Designing a minibinder against a Caulobacter mRNA interferase

The starting design is a helical minibinder of 76 residues that rests its third and fourth helices against an mRNA interferase from Caulobacter sp. BK020.

The target sequence, which may be one domain of the protein: MVTGGDVARGEVWLANFDPTIGREIQKTRPCVIVSPNELNTTVRTLLVVPMTTKGWVTSFRVPVVFNGKDGLLVPDQMRSIDRRRLRKKLGALAADELETLLGVVRTIFET

The starting binder: GDDEIDKAAKSPKKARKFLKKLAKKLGVSDKDFVEAYMMFKHHYQYAKENLDPEDMKKEAKKILKVLVKILKKKKQ

Backbone model:
Amino acid sequence: MVTGGDVARGEVWLANFDPTIGREIQKTRPCVIVSPNELNTTVRTLLVVPMTTKGWVTSFRVPVVFNGKDGLLVPDQMRSIDRRRLRKKLGALAADELETLLGVVRTIFET
Amino acid sequence: GDDEIDKAAKSPKKARKFLKKLAKKLGVSDKDFVEAYMMFKHHYQYAKENLDPEDMKKEAKKILKVLVKILKKKKQ
């Protein structure tokens, strides 16, 4: 089991969103871990927000600069994935970026 | 206890009612309640789609137990 030290809230990971792992065509995308570490150490799944380089900027999406490139966090596409779909740790959001993201996520659910 | 969690973990609707009552009892914010319910709903949906019924029930109970602990920490 991957521990909380291996996966933490706010980390950015490359993840495979293809429903069948091991298929010839695989799509990987960056995503931010938004599930709390208490869940990350206990359950098999992670709640993630995808990051894209393309898409419409809206009030419920969060522009970021990550690893020197413009990106867009898409909380409206938030989903749970099996931790085994994580491929590569790319880094982590700055604390203020993470807090902004989490604030947007809460607002979407309140409305 | 465990009996309350077992019953609440049977569906997102039951979990929502349980978490809302718990959050009010603890005096934690509506935002903390919403986050806890959101975590349960998304993880439950994954479990329902990907696990057999026995494993789904175990996973849902586990998820809800952790969320209860998180909300109790927010009170303090």
């Amino acid at each position: 089991m991957v521990t909380g030290g291996d996966v933490a809230r706010g980390e950015v990971w490359l993840a495979n969103f293809d429903p069948t792992i091991g298929r010839e065509i695989q799509k990987t995308r960056p995503c931010v871990i938004v599930s709390p570490n208490e869940l990350n150490t206990t359950v098999r799944t992670l709640l993630v927000v995808p990051m894209t380089t393309k898409g419409w900027v809206t009030s419920f999406r969060v522009p970021v600069v990550f690893n020197g490139k413009d990106g867009l966090l898409v909380p409206d596409q938030m989903r749970s994935i099996d931790r085994r779909r994580l491929r590569k740790k790319l880094g982590a959001l700055a604390a203020d970026e993470l807090e902004t993201l989490l604030g947007v996520v809460r607002t979407i659910f309140e409305t | 206890g465990d009996d309350e969690i077992d019953k609440a973990a049977k569906s997102p609707k039951k979990a929502r009612k349980f978490l809302k009552k718990l959050a009010k009892k603890l005096g934690v914010s509506d935002k903390d309640f919403v986050e806890a319910y959101m975590m349960f709903k998304h993880h439950y949906q994954y479990a329902k789609e990907n696990l057999d019924p026995e494993d789904m029930k175990k996973e849902a109970k586990k998820i809800l137990k952790v969320l209860v602990k998180i909300l109790k920490k927010k009170k303090q």

All the structures here, and every verdict on whether binding rises, falls or holds, come from computation rather than measurement.

On binder helix 3, V34, Y37, M38, K41 and H42 gather around target F109, and H42 also makes a backbone hydrogen bond to target S80. Binder E35 forms salt bridges with target R9 and R106, while binder M39 lies on target S35, P36, L39 and L47. Further along, binder H43 and Y46 meet the target strands carrying T45 and S80. On helix 4, K62, I63, V66, L67 and I70 cover the target stretch from P36 to V43.

Each variant is made from, and compared with, the best design so far, which I call the parent sequence. Substitutions are always in the binder.

With M39F/I63V, predicted binding improves on the starting design. Binder F39 touches the same target residues as the methionine did, and V63 still meets target V43. Nearby, binder H43 gains a hydrogen bond to the backbone of target T45, giving up its bond to S80 and its contact with L46. A rigid ring and a shorter aliphatic side chain may seat the helices a little differently, but neither substitution can be credited alone. This variant becomes the parent sequence.

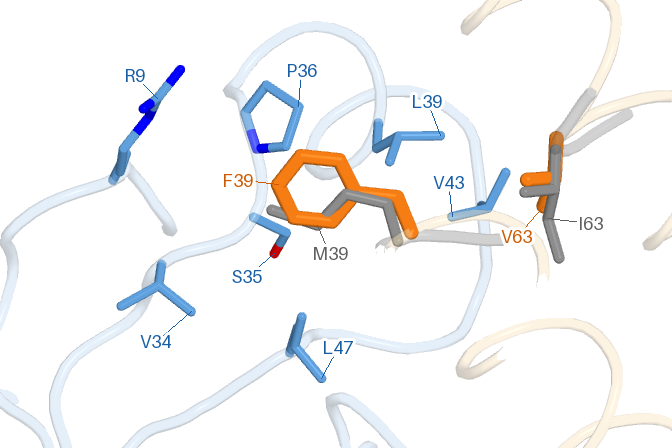
M39F/I63V near target S35, P36, L39, V43 and L47, with old side chains in gray, new ones in orange and target residues in blue. Throughout, dashed lines are the polar contacts of just the one model drawn; only those that persist from model to model count as bonds in the text.

According to the prediction, K62E/I70K binds far worse than the parent sequence. Binder K62 normally lies against target T42 and V43, and I70 against target P36 and E38. The variant has no reliable placement on the target, so there are no new contacts to read. A lysine near target E38 looks attractive on paper, but losing the isoleucine's packing, reversing the charge at 62, or both could outweigh it.

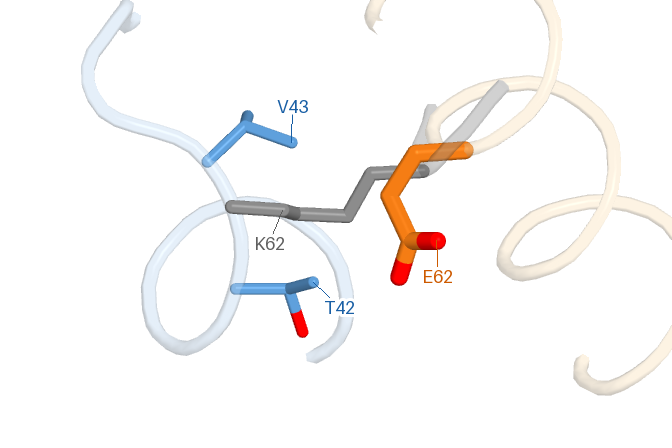
K62E beside target T42 and V43.

The modelled interaction of Y46N loses a great deal of strength against the parent sequence. The tyrosine spans target T45, S80 and I81, and with asparagine there the binder finds no convincing bound position. Since this is a lone substitution, the loss belongs to position 46. A short polar amide probably cannot stand in for a broad ring lying across the strands.

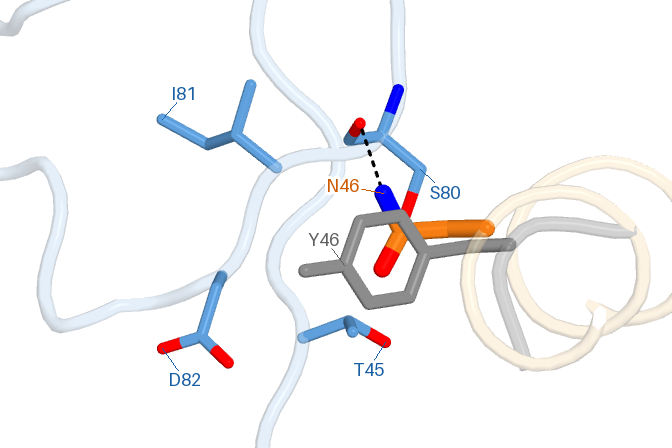
Y46N with target T45, S80, I81 and D82.

For Y46N/V63N, expected affinity falls steeply relative to the parent sequence. Besides removing the same tyrosine, this puts an amide where binder V63 makes a nonpolar contact with target V43, and no trustworthy complex emerges. Y46N already does comparable harm alone, so we learn little about V63N.

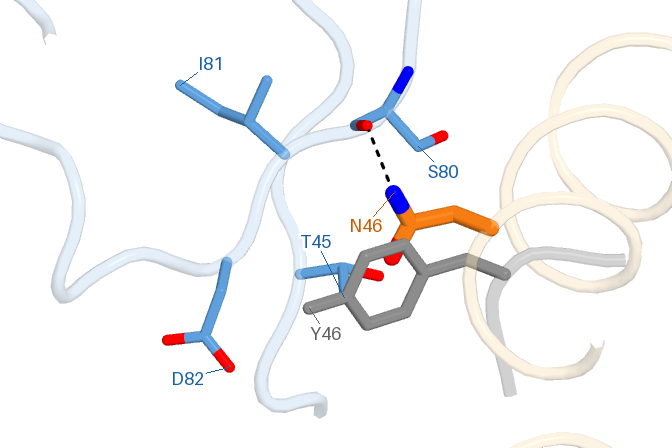
The Y46N substitution of this pair, facing target T45, S80, I81 and D82.

Putting V63H/V66Y into the binder greatly weakens predicted binding. In the parent sequence, V63 touches target V43, and V66 fits against target E38, L39 and T42. Both replacements are larger and more polar, and my guess is that helix 4 lies too close to the target to accommodate them together. The variant's position is too uncertain to confirm that.

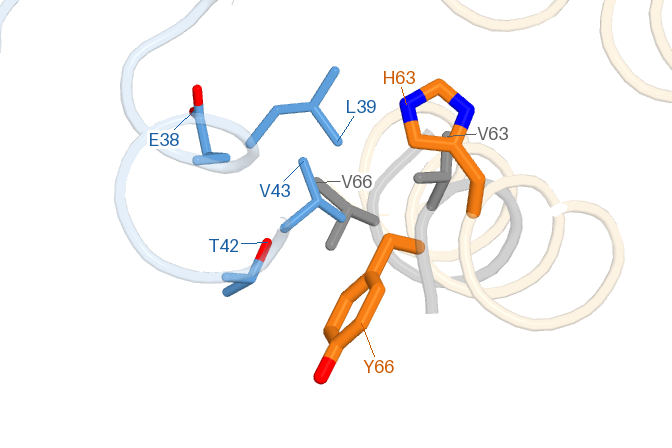
V63H/V66Y alongside target E38, L39, T42 and V43.

The binder with Y46I/E59R is expected to bind far less avidly than the parent sequence. Binder E59 only grazes target V43, R44 and T45, but an arginine there could repel R44. Isoleucine keeps position 46 hydrophobic, though it lacks the flat face that tyrosine lays on target T45, S80 and I81. With no dependable structure for the variant, either explanation remains open.

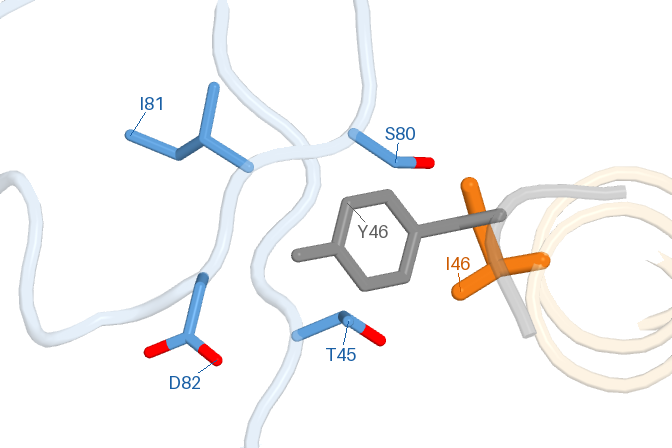
Y46I next to target T45, S80, I81 and D82.

For M38F/Y46A, the computed result is weaker binding than the parent sequence. Binder F38 keeps target M78 and F109 but trades V105 for L47, while A46 still reaches target T45 and S80 and loses I81. Binder V34, E35 and Y37 also lose their packing against target E110, R106 and F109, respectively. That suggests a shift of helix 3, although the complex remains defined without the tyrosine.

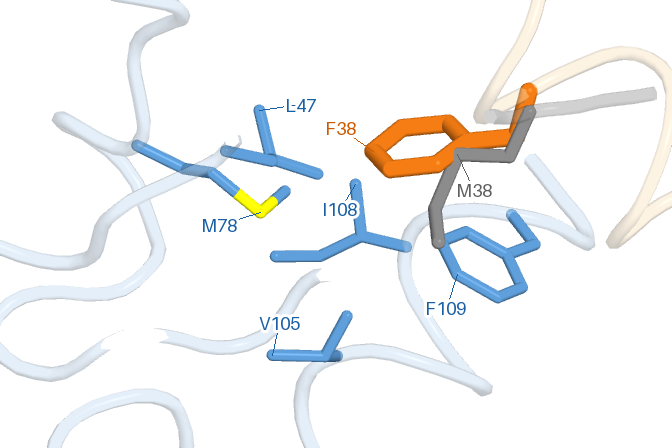
M38F among target L47, M78, V105 and F109.

The prediction has F39W/K41D binding far worse than the parent sequence. Binder F39 sits on target S35, P36, L39 and L47, and K41 leans on target F109. Tryptophan may be too bulky here, and aspartate lacks the long hydrocarbon stem that lets lysine pack against a ring. The variant cannot be placed with any assurance, and the two effects cannot be separated.

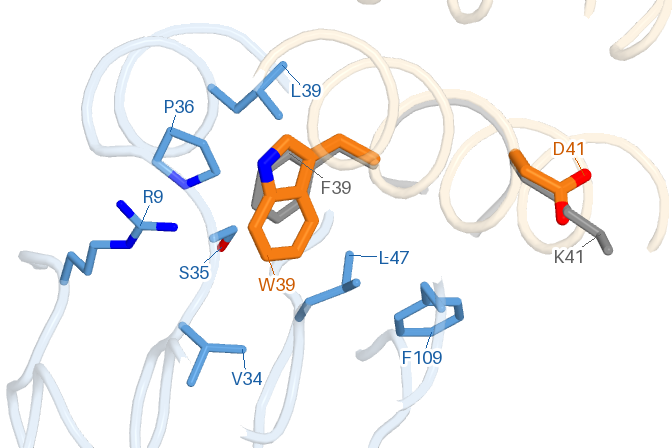
F39W/K41D with target S35, P36, L39, L47 and F109.

The interaction computed for V34F/Y46R is much weaker than that of the parent sequence. A large ring replaces the compact valine touching target F109 and E110, and a flexible, charged side chain replaces the tyrosine over the strands. No clear binding mode results. The loss fits the other variants lacking Y46, but V34F may contribute.

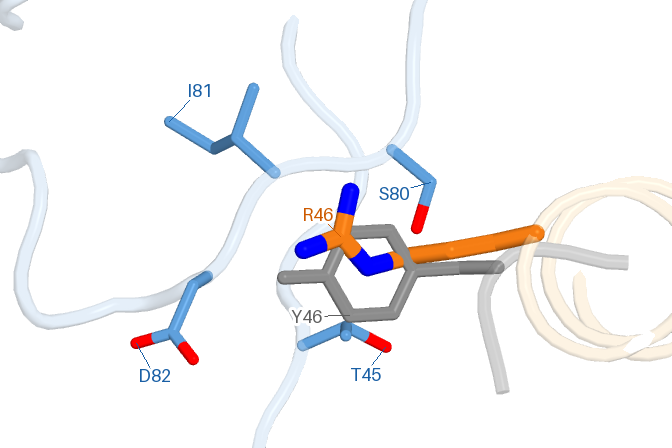
Y46R close to target T45, S80, I81 and D82.

For Y37F, predicted affinity stays about level. Either ring rests on target F109, so the hydroxyl appears to add little. Binder E35 loses its packing against target R106 at no evident cost. The substitution is not carried forward, and the parent sequence still has only M39F/I63V.

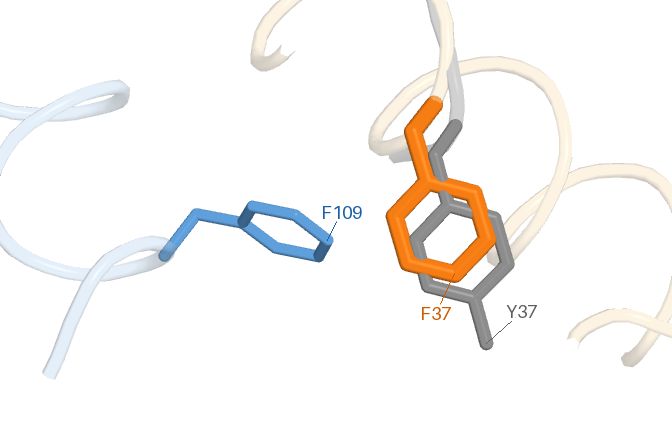
Y37F beside target F109.

Introducing M38Y/V63W sharply weakens modelled binding. Binder M38 nestles among target M78, V105 and F109, a nonpolar patch that plausibly suits a flexible methionine better than a stiff ring with a hydroxyl. Tryptophan also needs far more room than valine beside target V43. Crowding at either site is possible, but the variant gives no credible complex to inspect.

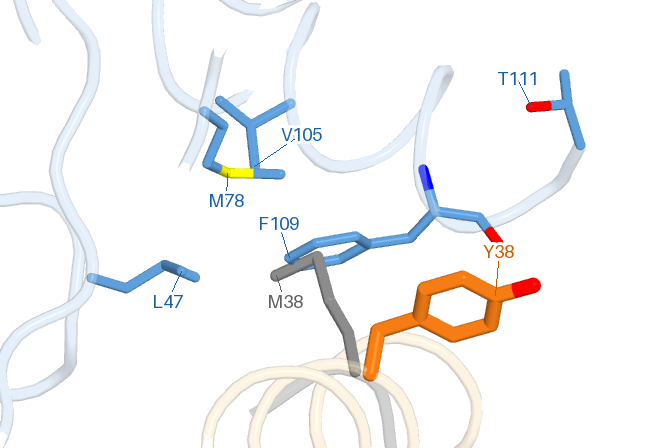
M38Y amid target L47, M78, V105 and F109.

The binder with H42Y is predicted to bind far more avidly than the parent sequence. The tyrosine keeps the histidine's contacts with target L47 and F109 and its backbone hydrogen bond to S80. It also reaches target M78, which the histidine in the parent sequence does not. The larger ring probably fills this hydrophobic patch more completely while leaving the backbone in place. The gain belongs to this substitution alone, and H42Y joins the parent sequence.

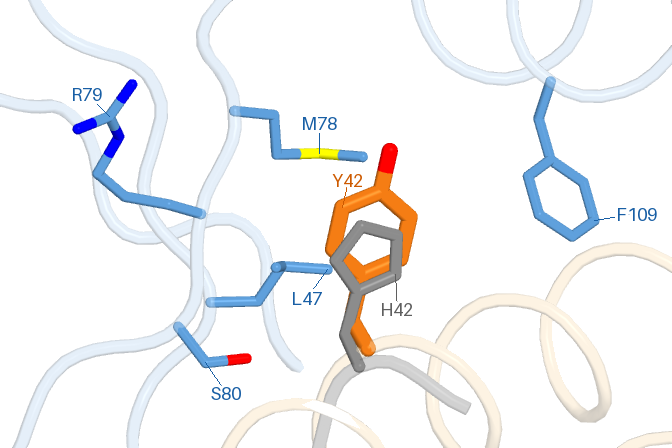
H42Y with target L47, M78, R79, S80 and F109.

With V34R/I70A, computed binding is much weaker than for the new parent sequence. Binder V34 touches target F109 and E110, and an arginine there might pair with E110 but would also be near the positive target R106. Alanine removes most of the side chain covering target P36 and E38. The bound arrangement becomes uncertain, as it did with the earlier change at 70, though that position is altered with a partner both times.

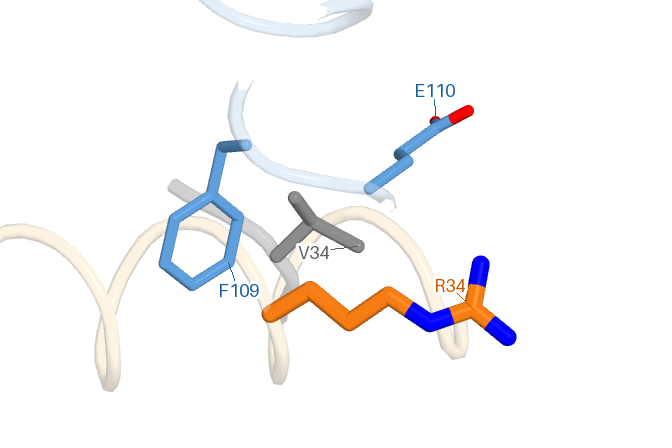
V34R next to target F109 and E110.

According to the prediction, V34I/F39S binds better than the parent sequence. Binder I34 keeps target E110 and touches R106 in place of F109. Binder S39 gives up the phenylalanine's packing and only brushes target P36 and L39. Meanwhile, binder Y42 picks up target R79, and binder L67 comes back onto target L39. A small residue at 39 may let the neighbors settle closer, or the extra carbon at 34 may be responsible. Both substitutions are carried forward.

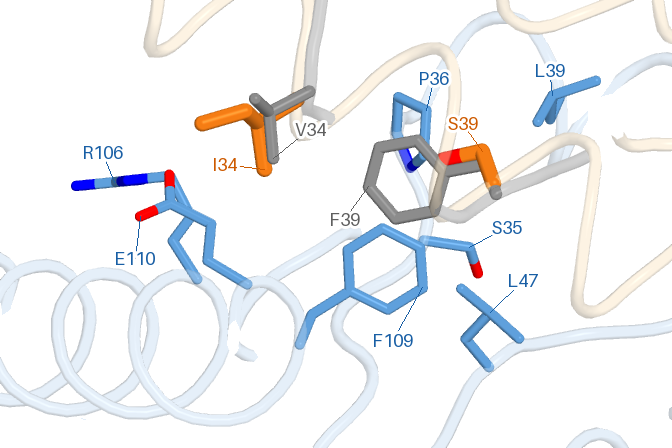
V34I/F39S with target S35, P36, L39, L47, R106, F109 and E110.

The modelled interaction of K7E/F18Y keeps roughly the strength of the parent sequence. These positions are on binder helices 1 and 2, and neither makes a lasting contact with the target before or after. That probably explains why even a charge reversal matters so little. Neither substitution is kept.

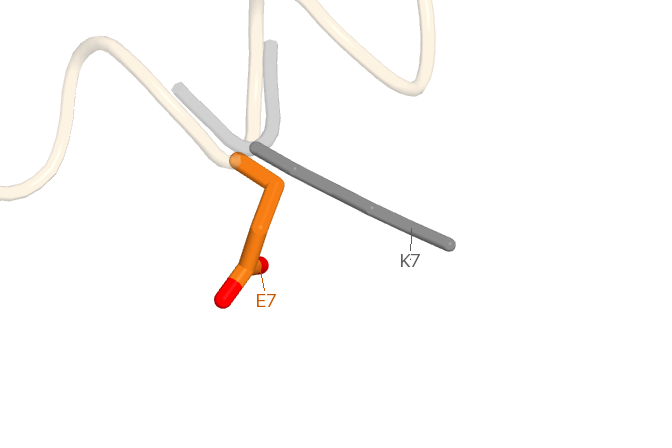
K7E, with no target residue near enough to be shown.

For S39W/K62T, expected affinity falls relative to the parent sequence. The tryptophan spreads over target V34, S35, P36, L39 and L47, while threonine hardly reaches target T42 and V43, where the lysine packed. Binder I34 gains target F109, but binder M38, Y42 and L67 lose target M78, R79 and L39, respectively. A big side chain can collect contacts of its own while propping its neighbors away, which may be happening here, although K62T could also account for the loss.

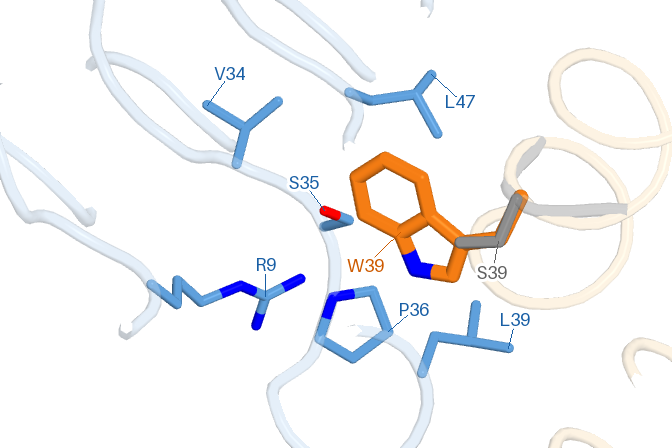
S39W against target V34, S35, P36, L39 and L47.

E35W/M38F in the binder weakens predicted binding by a wide margin. Tryptophan lies on target V34, L102, V105 and R106, but the glutamate's salt bridges to target R9 and R106 are gone. Binder F38 keeps the methionine's partners. Binder Y42 loses its backbone hydrogen bond to target S80 and K41 leaves target F109, while I34 gains F109 and K62 bonds to the backbone of target T42. I suspect the lost charge pairing, but M38F also appears in an earlier weakened variant and may share the blame.

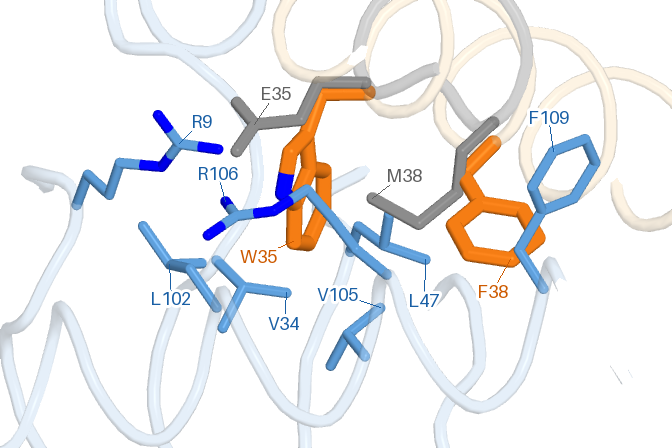
E35W/M38F among target R9, V34, L102, V105, R106 and F109.

The binder with M56A/K65R is expected to bind about as avidly as the parent sequence. Both positions are on helix 4, yet neither the old nor the new side chains engage the target consistently. Even an interface helix seems to have tolerant positions. The parent sequence stays as it is.

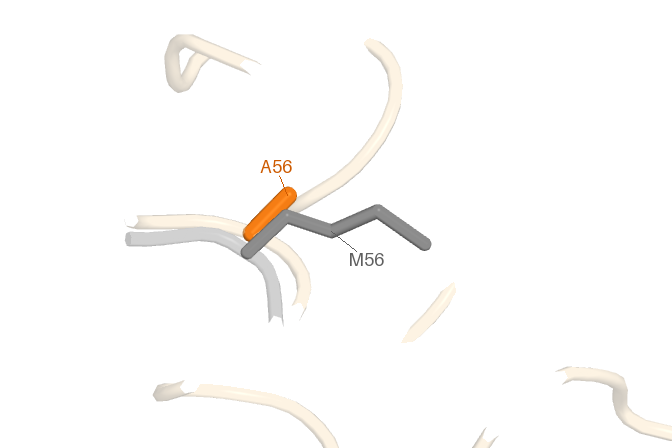
M56A, without any target residue close enough to draw.

The best design overall carries V34I/F39S/H42Y/I63V as its last substitution at each changed position, so the original M39 ends as serine. It is predicted to bind far better than the start, with a confidently modelled interface.

Its sequence: GDDEIDKAAKSPKKARKFLKKLAKKLGVSDKDFIEAYMSFKYHYQYAKENLDPEDMKKEAKKVLKVLVKILKKKKQ

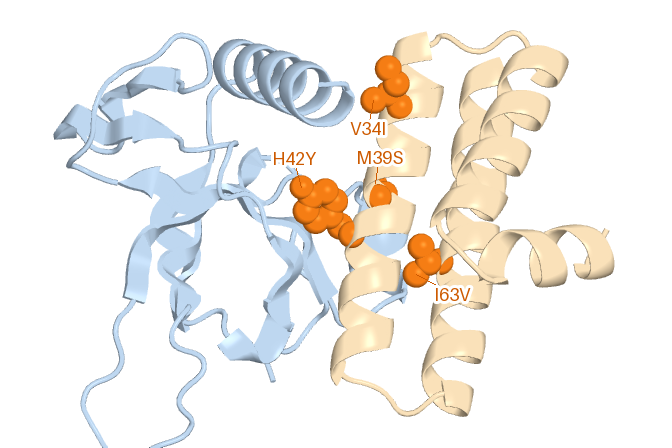
The whole final complex, with the target in pale blue, the binder in pale orange and side chains that differ from the start as orange spheres.

What the predictions favor against this target is a helix covering the hydrophobic patch of target L47, M78, V105 and F109. Tyrosine at binder position 42 is the clearest gain, with flexible M38 beside it and K41 and either tyrosine or phenylalanine at 37 resting on target F109. On the strands, the favored design keeps H43 hydrogen bonded to target T45 and retains Y46, since every variant replacing that tyrosine fares worse. It also pairs E35 with target R9 and R106, next to a branched aliphatic residue at 34.

Along target P36 to V43, the predictions favor mostly modest side chains: serine at binder position 39, at least together with I34, and K62, V63, V66, L67 and I70 on helix 4, where V63 ends up against target L39. They argue against bulky rings at 35, 38, 63 and 66, tryptophan at 39, acids at 41 and 62, and giving up I70. Those cautions all come from paired substitutions, so they are less firm than the predicted preference for tyrosine at 42 and 46.